Client: The target is TsaE, the tRNA threonylcarbamoyladenosine biosynthesis protein from Parcubacteria group.

Target: MFERLEIVTKTADETKKTAAALGIELKRERRQINALIIALEGHLGSGKTTFIQGLAEGMGVKENVLSPTFLILKQFFLKSGRYKNLYHIDAYRLKNPGEMIELGFKDLINDPENIIVIEWADKIRKILLKDTIWIKFYNLGGDKRKILINLKLKIQNSKP

Starting binder: MDEENKQQRKQAKEVVEEFKDSDDPETRAELASIKKELKKFDKAAEKNDEDDVFAVILVLILLIIHLILRRRVRVIDDDDD

Consultant: Everything said here about structure and binding is computed; none of it has been measured.

Client: The starting binder is the first reference. Its Q8, on helix 1, rests against the target's I7. Does Q8→M strengthen how the binder is predicted to hold onto the target?

Consultant: Yes, predicted binding strengthens, and M8 joins the reference. The new side chain leans on the target's L5, while the binder's F54 and L58 both reach the target's K17. The likely reason is that a nonpolar side chain suits this nonpolar strand better than a polar amide does.

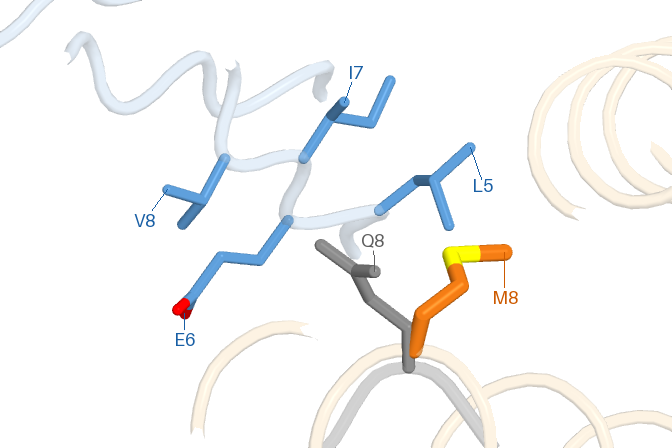
Q8→M beside the target's L5, E6, I7 and V8, with the old side chain in gray, the new one in orange and the target's residues in blue. Only one of the repeated predictions is pictured each time, with dashes for its possible hydrogen bonds; the text goes by what most predictions agree on, which may be fewer bonds.

Client: The next step joins Q7→D + I65→W. Q7, on helix 1, only grazes the target's E6. I65, on helix 3, sits against L5, L22 and E25 of the target. Is this variant predicted to improve on the reference?

Consultant: No, it is a predicted step backward, so the reference stands. W65 spreads over the target's L22, E25, L26, I133 and I149 but leaves L5, and D7 touches nothing lasting. The binder's neighboring H66 also loses its hydrogen bond to the target's E25. Perhaps the large ring disturbs its surroundings, though the pair can't be separated.

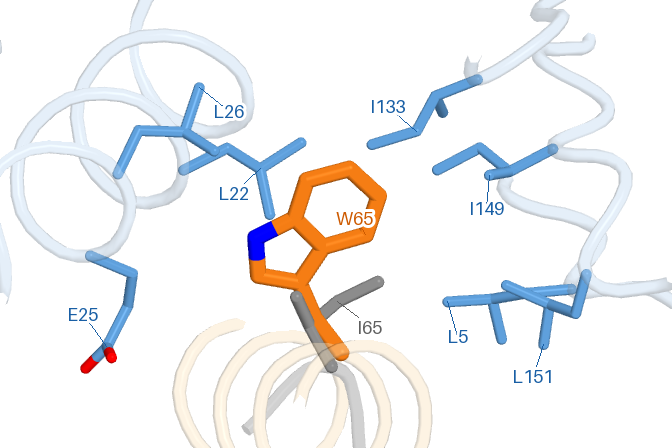
I65→W among the target's L5, L22, E25, L26, I133, I149 and L151.

Client: Now V15→I + R72→Y. V15, on helix 1, touches the target's F2. R72, on helix 3, hydrogen-bonds through its side chain to the backbone of the target's D131. In what direction, if any, would this move predicted binding?

Consultant: Downward, so neither mutation is kept. I15 still meets F2, much as valine did. Y72 lies against the target's L153 and no longer bonds to D131. Losing that bond, along with arginine's positive charge, is the likelier cause, but the step doesn't isolate it.

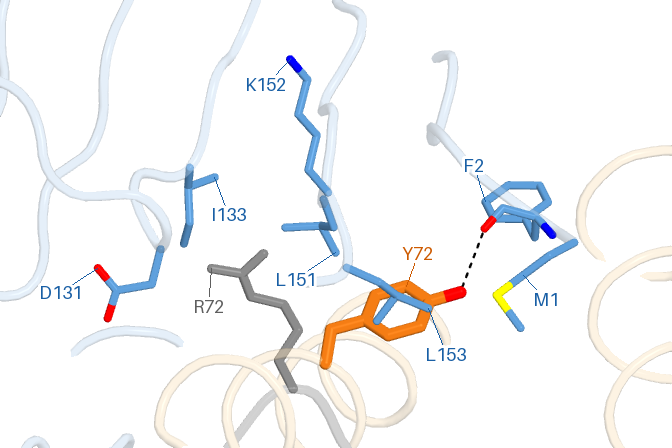
R72→Y near the target's M1, F2, D131, I133, L151, K152 and L153.

Client: What is the predicted binding outcome of F54→W alone? F54, on helix 3, lies against the target's E14 and K17.

Consultant: No meaningful shift, and the reference keeps F54. W54 holds its contact with E14 but gives up K17. One aromatic ring replaces another, which may be why so little changes.

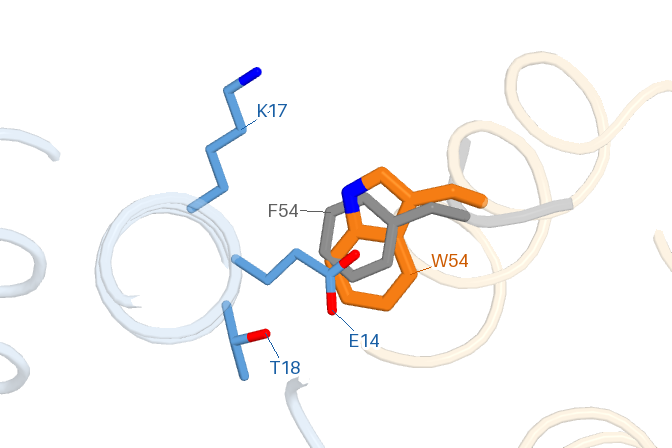
F54→W near the target's E14, K17 and T18.

Client: Q11, on helix 1, touches the target's F2 and E6, and its side chain bonds to the backbone of E6. Does Q11→R sacrifice predicted binding strength?

Consultant: No, strength is roughly preserved, but without a gain the mutation is not adopted. R11 forms a salt bridge with the target's E3, and the whole binder shifts. In the new pose, the binder's D2 and E4 lose their salt bridges to the target's K10 and K144. The new charge pair probably just offsets those losses.

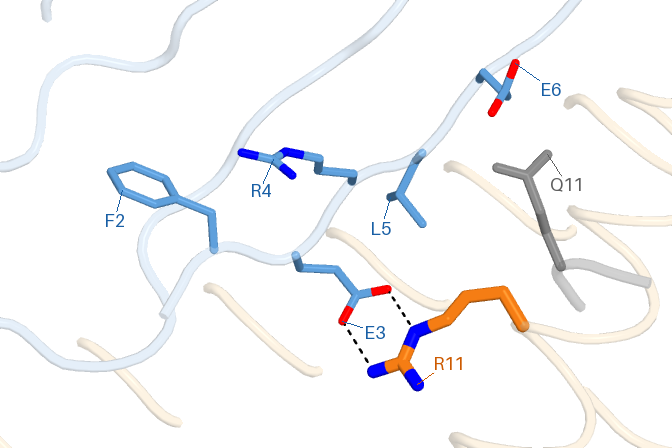
Q11→R near the target's F2, E3, R4, L5 and E6.

Client: Next is L69→H + R72→K, both on helix 3. L69 covers the target's L26, and R72 has the bond to the D131 backbone. Does the pair strengthen predicted binding?

Consultant: No, predicted binding gets far weaker, and the reference is unchanged. H69 keeps L26 and adds a hydrogen bond to the target's E29. K72 rests on L153 without the D131 bond. Lysine keeps the positive charge, so charge alone doesn't seem to do arginine's job here, though H69 may share the blame.

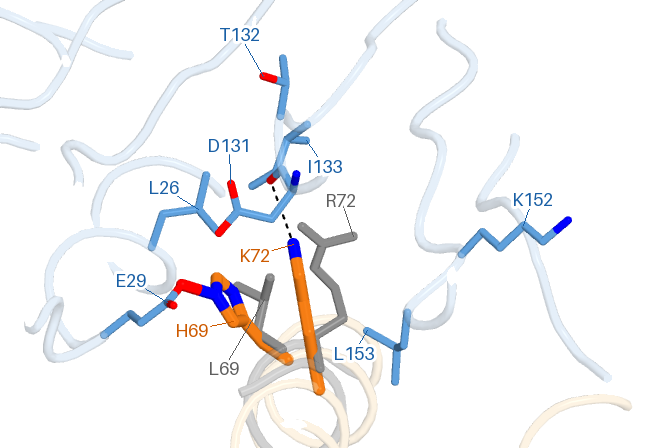
L69→H and R72→K near the target's L26, E29, D131, T132, I133, K152 and L153.

Client: What about F54→A + V73→N? F54 touches the target's E14 and K17, while V73, also on helix 3, just brushes E29. Is the variant predicted to be an improvement on the reference?

Consultant: No, it is a large predicted step backward, and both mutations are dropped. N73 does gain a contact with E29 and a side-chain bond to the backbone of the target's R30. A54, however, touches nothing steadily, the pose shifts, and the binder's I65 comes away from the target's L5. Alanine is probably too small to replace the ring, but the two effects remain mixed.

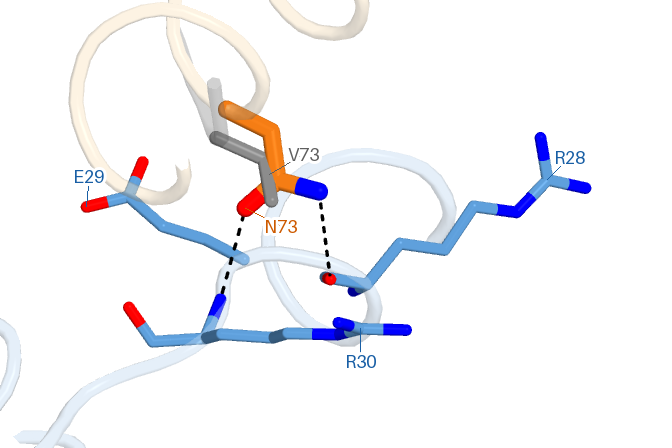
V73→N near the target's R28, E29 and R30, with the old binder laid onto the new pose.

Client: Then I68→M + V73→Q. I68, on helix 3, sits against the target's F2, L151 and L153; V73 still only brushes E29. Which way does predicted binding move?

Consultant: Upward, so M68 and Q73 enter the reference beside M8. M68 touches the target's F2, E3, R4 and L151, giving up L153, and Q73 lightly meets E29 and R30. On helix 1, the binder's Q11 now reaches the target's L5, and the binder's E14 reaches F2. Methionine's longer, flexible nonpolar chain may explain the wider reach, but credit belongs to the pair.

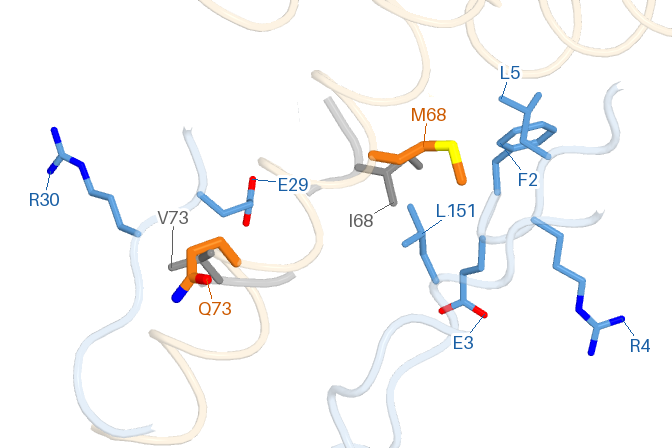
I68→M and V73→Q near the target's F2, E3, R4, L5, E29, R30 and L151.

Client: Against that new reference, what is the predicted binding outcome of F54→I + I76→V? F54 touches the target's E14 and K17, and I76, near the end of helix 3, touches L153.

Consultant: A reduction, so F54 and I76 stay. Neither replacement keeps a steady contact with the target. Both side chains are smaller than the ones they replace, which probably leaves them short, and the step can't say which loss matters more.

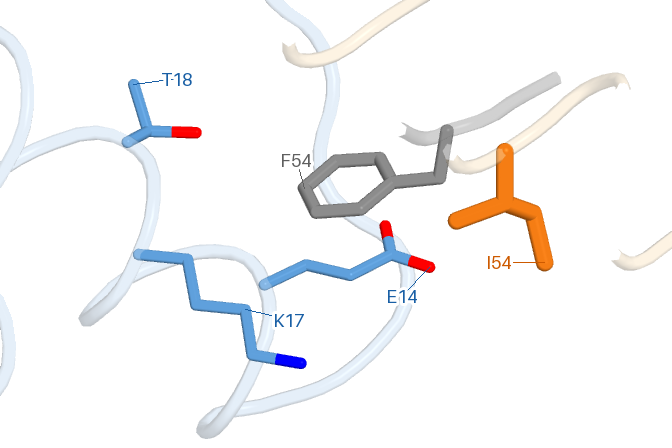
F54→I near the target's E14, K17 and T18.

Client: I61, on helix 3, sits on the target's I7, and Q73 brushes E29 and R30. Does I61→Q + Q73→H sacrifice predicted binding strength?

Consultant: Yes, a great deal of it, and the reference holds. Q61 still touches I7, and H73 settles against R30. A polar amide facing a nonpolar isoleucine is a plausible cause, though Q73→H could contribute.

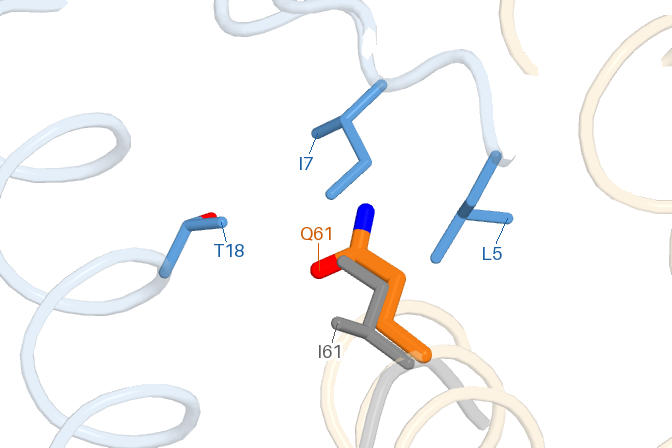
I61→Q near the target's L5, I7 and T18.

Client: Here is R72→E by itself. In the current reference, R72 touches the target's D131, L151 and L153, and its side chain bonds to the backbones of D131 and L151. Does the mutation strengthen predicted binding?

Consultant: No, predicted binding becomes far weaker, so R72 remains. E72 touches the target's L151 and K152 and bonds to the backbone of L153, but it loses D131 altogether. Since nothing else is mutated, the drop belongs to this position. The reversed charge and the lost arginine bonds are the probable reasons.

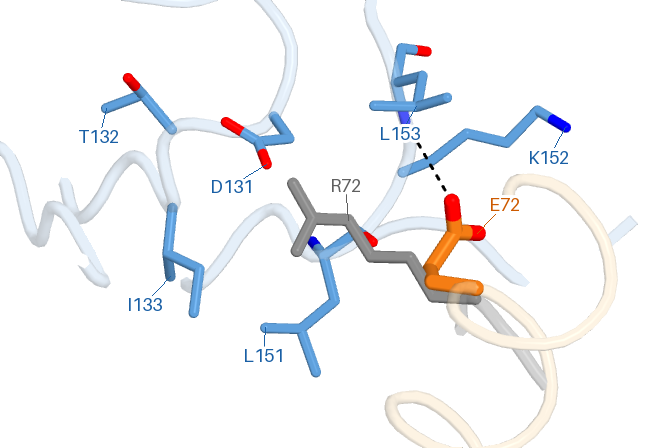
R72→E near the target's D131, T132, I133, L151, K152 and L153.

Client: Next, I64→T + M68→E on helix 3. I64 rests on the target's L5, and M68 touches F2, E3, R4 and L151. Is this predicted to improve on the reference?

Consultant: No, it is a severe predicted step backward, and neither mutation is carried on. T64 still meets L5, but E68 keeps only L151, and the binder's V15 and E14 both lose the target's F2. A negative charge probably fits poorly beside F2 and the like-charged E3, though T64 also trims nonpolar surface.

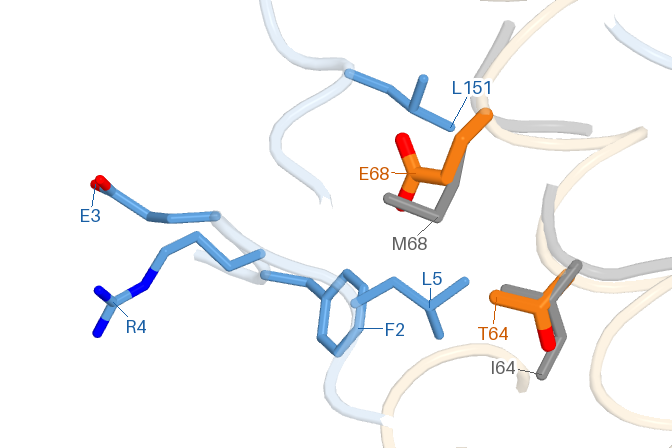
I64→T and M68→E near the target's F2, E3, R4, L5 and L151.

Client: L69 touches the target's L26, E29 and L151, while R71, two places along helix 3, only skims M1. In what direction would L69→A + R71→W move predicted binding?

Consultant: In no clear direction; it stays about level, and the reference is kept. A69 just brushes the target's E25 and L151, while W71 lies on K152. Q73 gains a side-chain bond to the backbone of the target's R30, but helix 1 gives up some contacts. Gains and losses may cancel.

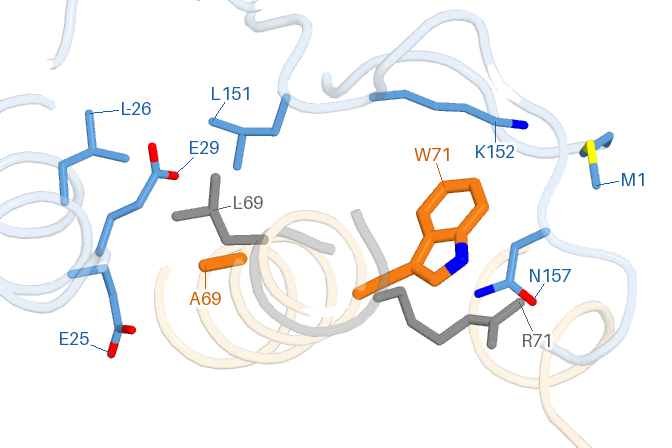
L69→A and R71→W near the target's M1, E25, L26, E29, L151, K152 and N157.

Client: What is the predicted outcome of I65→L + L69→N? I65 touches the target's L5, L22, E25 and I149, and L69 touches L26, E29 and L151.

Consultant: No meaningful shift, so I65 and L69 stay. L65 keeps L5, L22 and I149, as one might expect from a nonpolar side chain of the same size. N69 swaps its old contacts for a hydrogen bond to E25, which may make up for them.

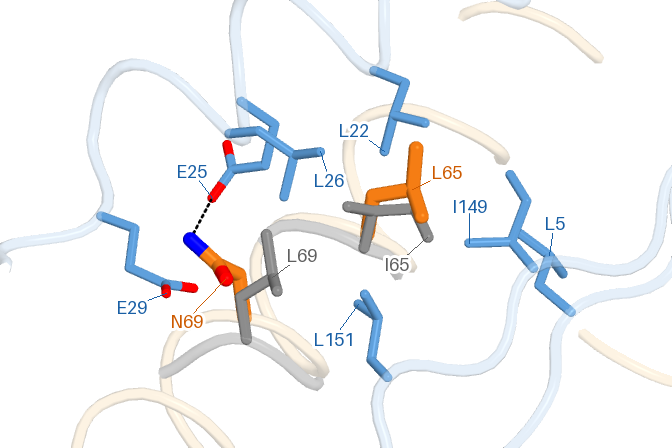
I65→L and L69→N near the target's L5, L22, E25, L26, E29, I149 and L151.

Client: Does F54→L + R72→M sacrifice predicted binding strength? F54 has its contacts with the target's E14 and K17, and R72 its bonds to the D131 and L151 backbones.

Consultant: Yes, heavily, and both original residues are retained. L54 finds no lasting contact. M72 still touches D131, L151 and L153, but both hydrogen bonds are gone. Methionine has neither arginine's charge nor its hydrogen-bonding ability, so touching the same residues is apparently not enough, although L54 clouds the comparison.

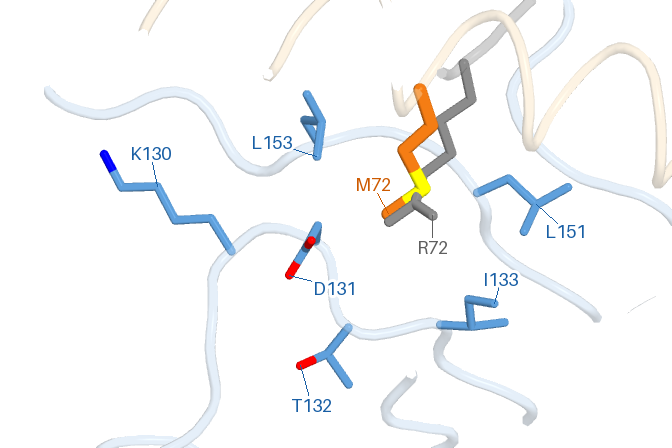
R72→M near the target's K130, D131, T132, I133, L151 and L153.

Client: F54→W returns, this time with H66→K. F54 touches the target's E14 and K17; H66, on helix 3, touches and hydrogen-bonds to E25. Does the pair strengthen predicted binding?

Consultant: Yes, it does, and W54 and K66 become part of the reference. W54 again keeps E14 and loses K17, while K66 forms a salt bridge with E25. F54→W alone made little difference in an earlier reference, so the new opposite-charge pair is the likelier source of the gain. H66→K is never tested alone, so that remains an inference.

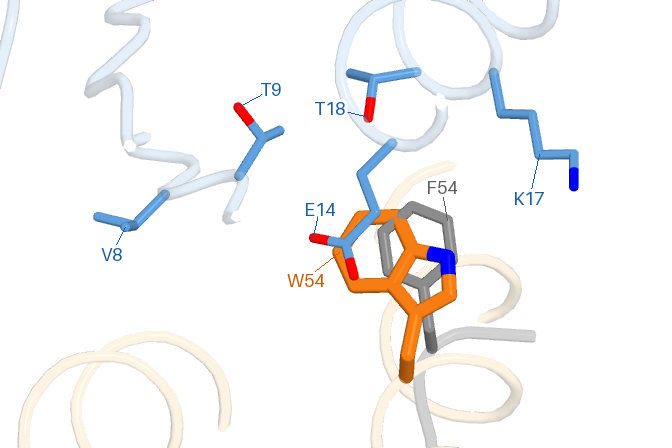
F54→W near the target's V8, T9, E14, K17 and T18.

Client: Which design is the overall best, and how does it compare with the start?

Consultant: This latest reference is, and its predicted binding is far better than the start's. It carries Q8→M, F54→W, H66→K, I68→M and V73→Q.

Final binder: MDEENKQMRKQAKEVVEEFKDSDDPETRAELASIKKELKKFDKAAEKNDEDDVWAVILVLILLIIKLMLRRRQRVIDDDDD

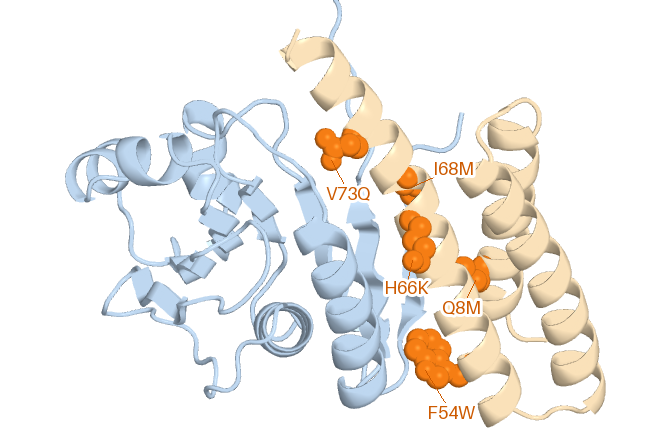
The whole final complex, with the target in pale blue, the binder in pale orange and the side chains that differ from the start as orange spheres.

Client: So what does this target want from a binder?

Consultant: The predictions favor a nonpolar core with well-placed charges around it. On helix 1, M8 suits the target's L5 and I7 strand, the one gain here traced to a single mutation. On helix 3, I61, I64, I65 and M68 cover I7, L5, L22, F2 and L151. Polar or charged replacements at 61, 64 and 68 appear only in variants that fall far behind, always in pairs. Position 65 seems to accept leucine, while tryptophan there comes with a loss.

Position 54 favors an aromatic side chain beside the target's E14. Phenylalanine and tryptophan perform alike, whereas alanine, isoleucine and leucine all lose the contact and appear in weaker variants, each with a second mutation.

R72 is the clearest position to protect. Glutamate alone is strongly unfavorable, and tyrosine, lysine and methionine all occur in losing pairs. What arginine offers is a positive charge plus side-chain bonds to the target's backbone around D131.

At 66, lysine facing the target's E25 looks promising, with its credit shared. Position 69 is more forgiving: alanine and asparagine both appear in variants that hold level. The things to avoid are polar groups against the nonpolar strand, small side chains at 54, and any replacement of R72 that gives up its bonds.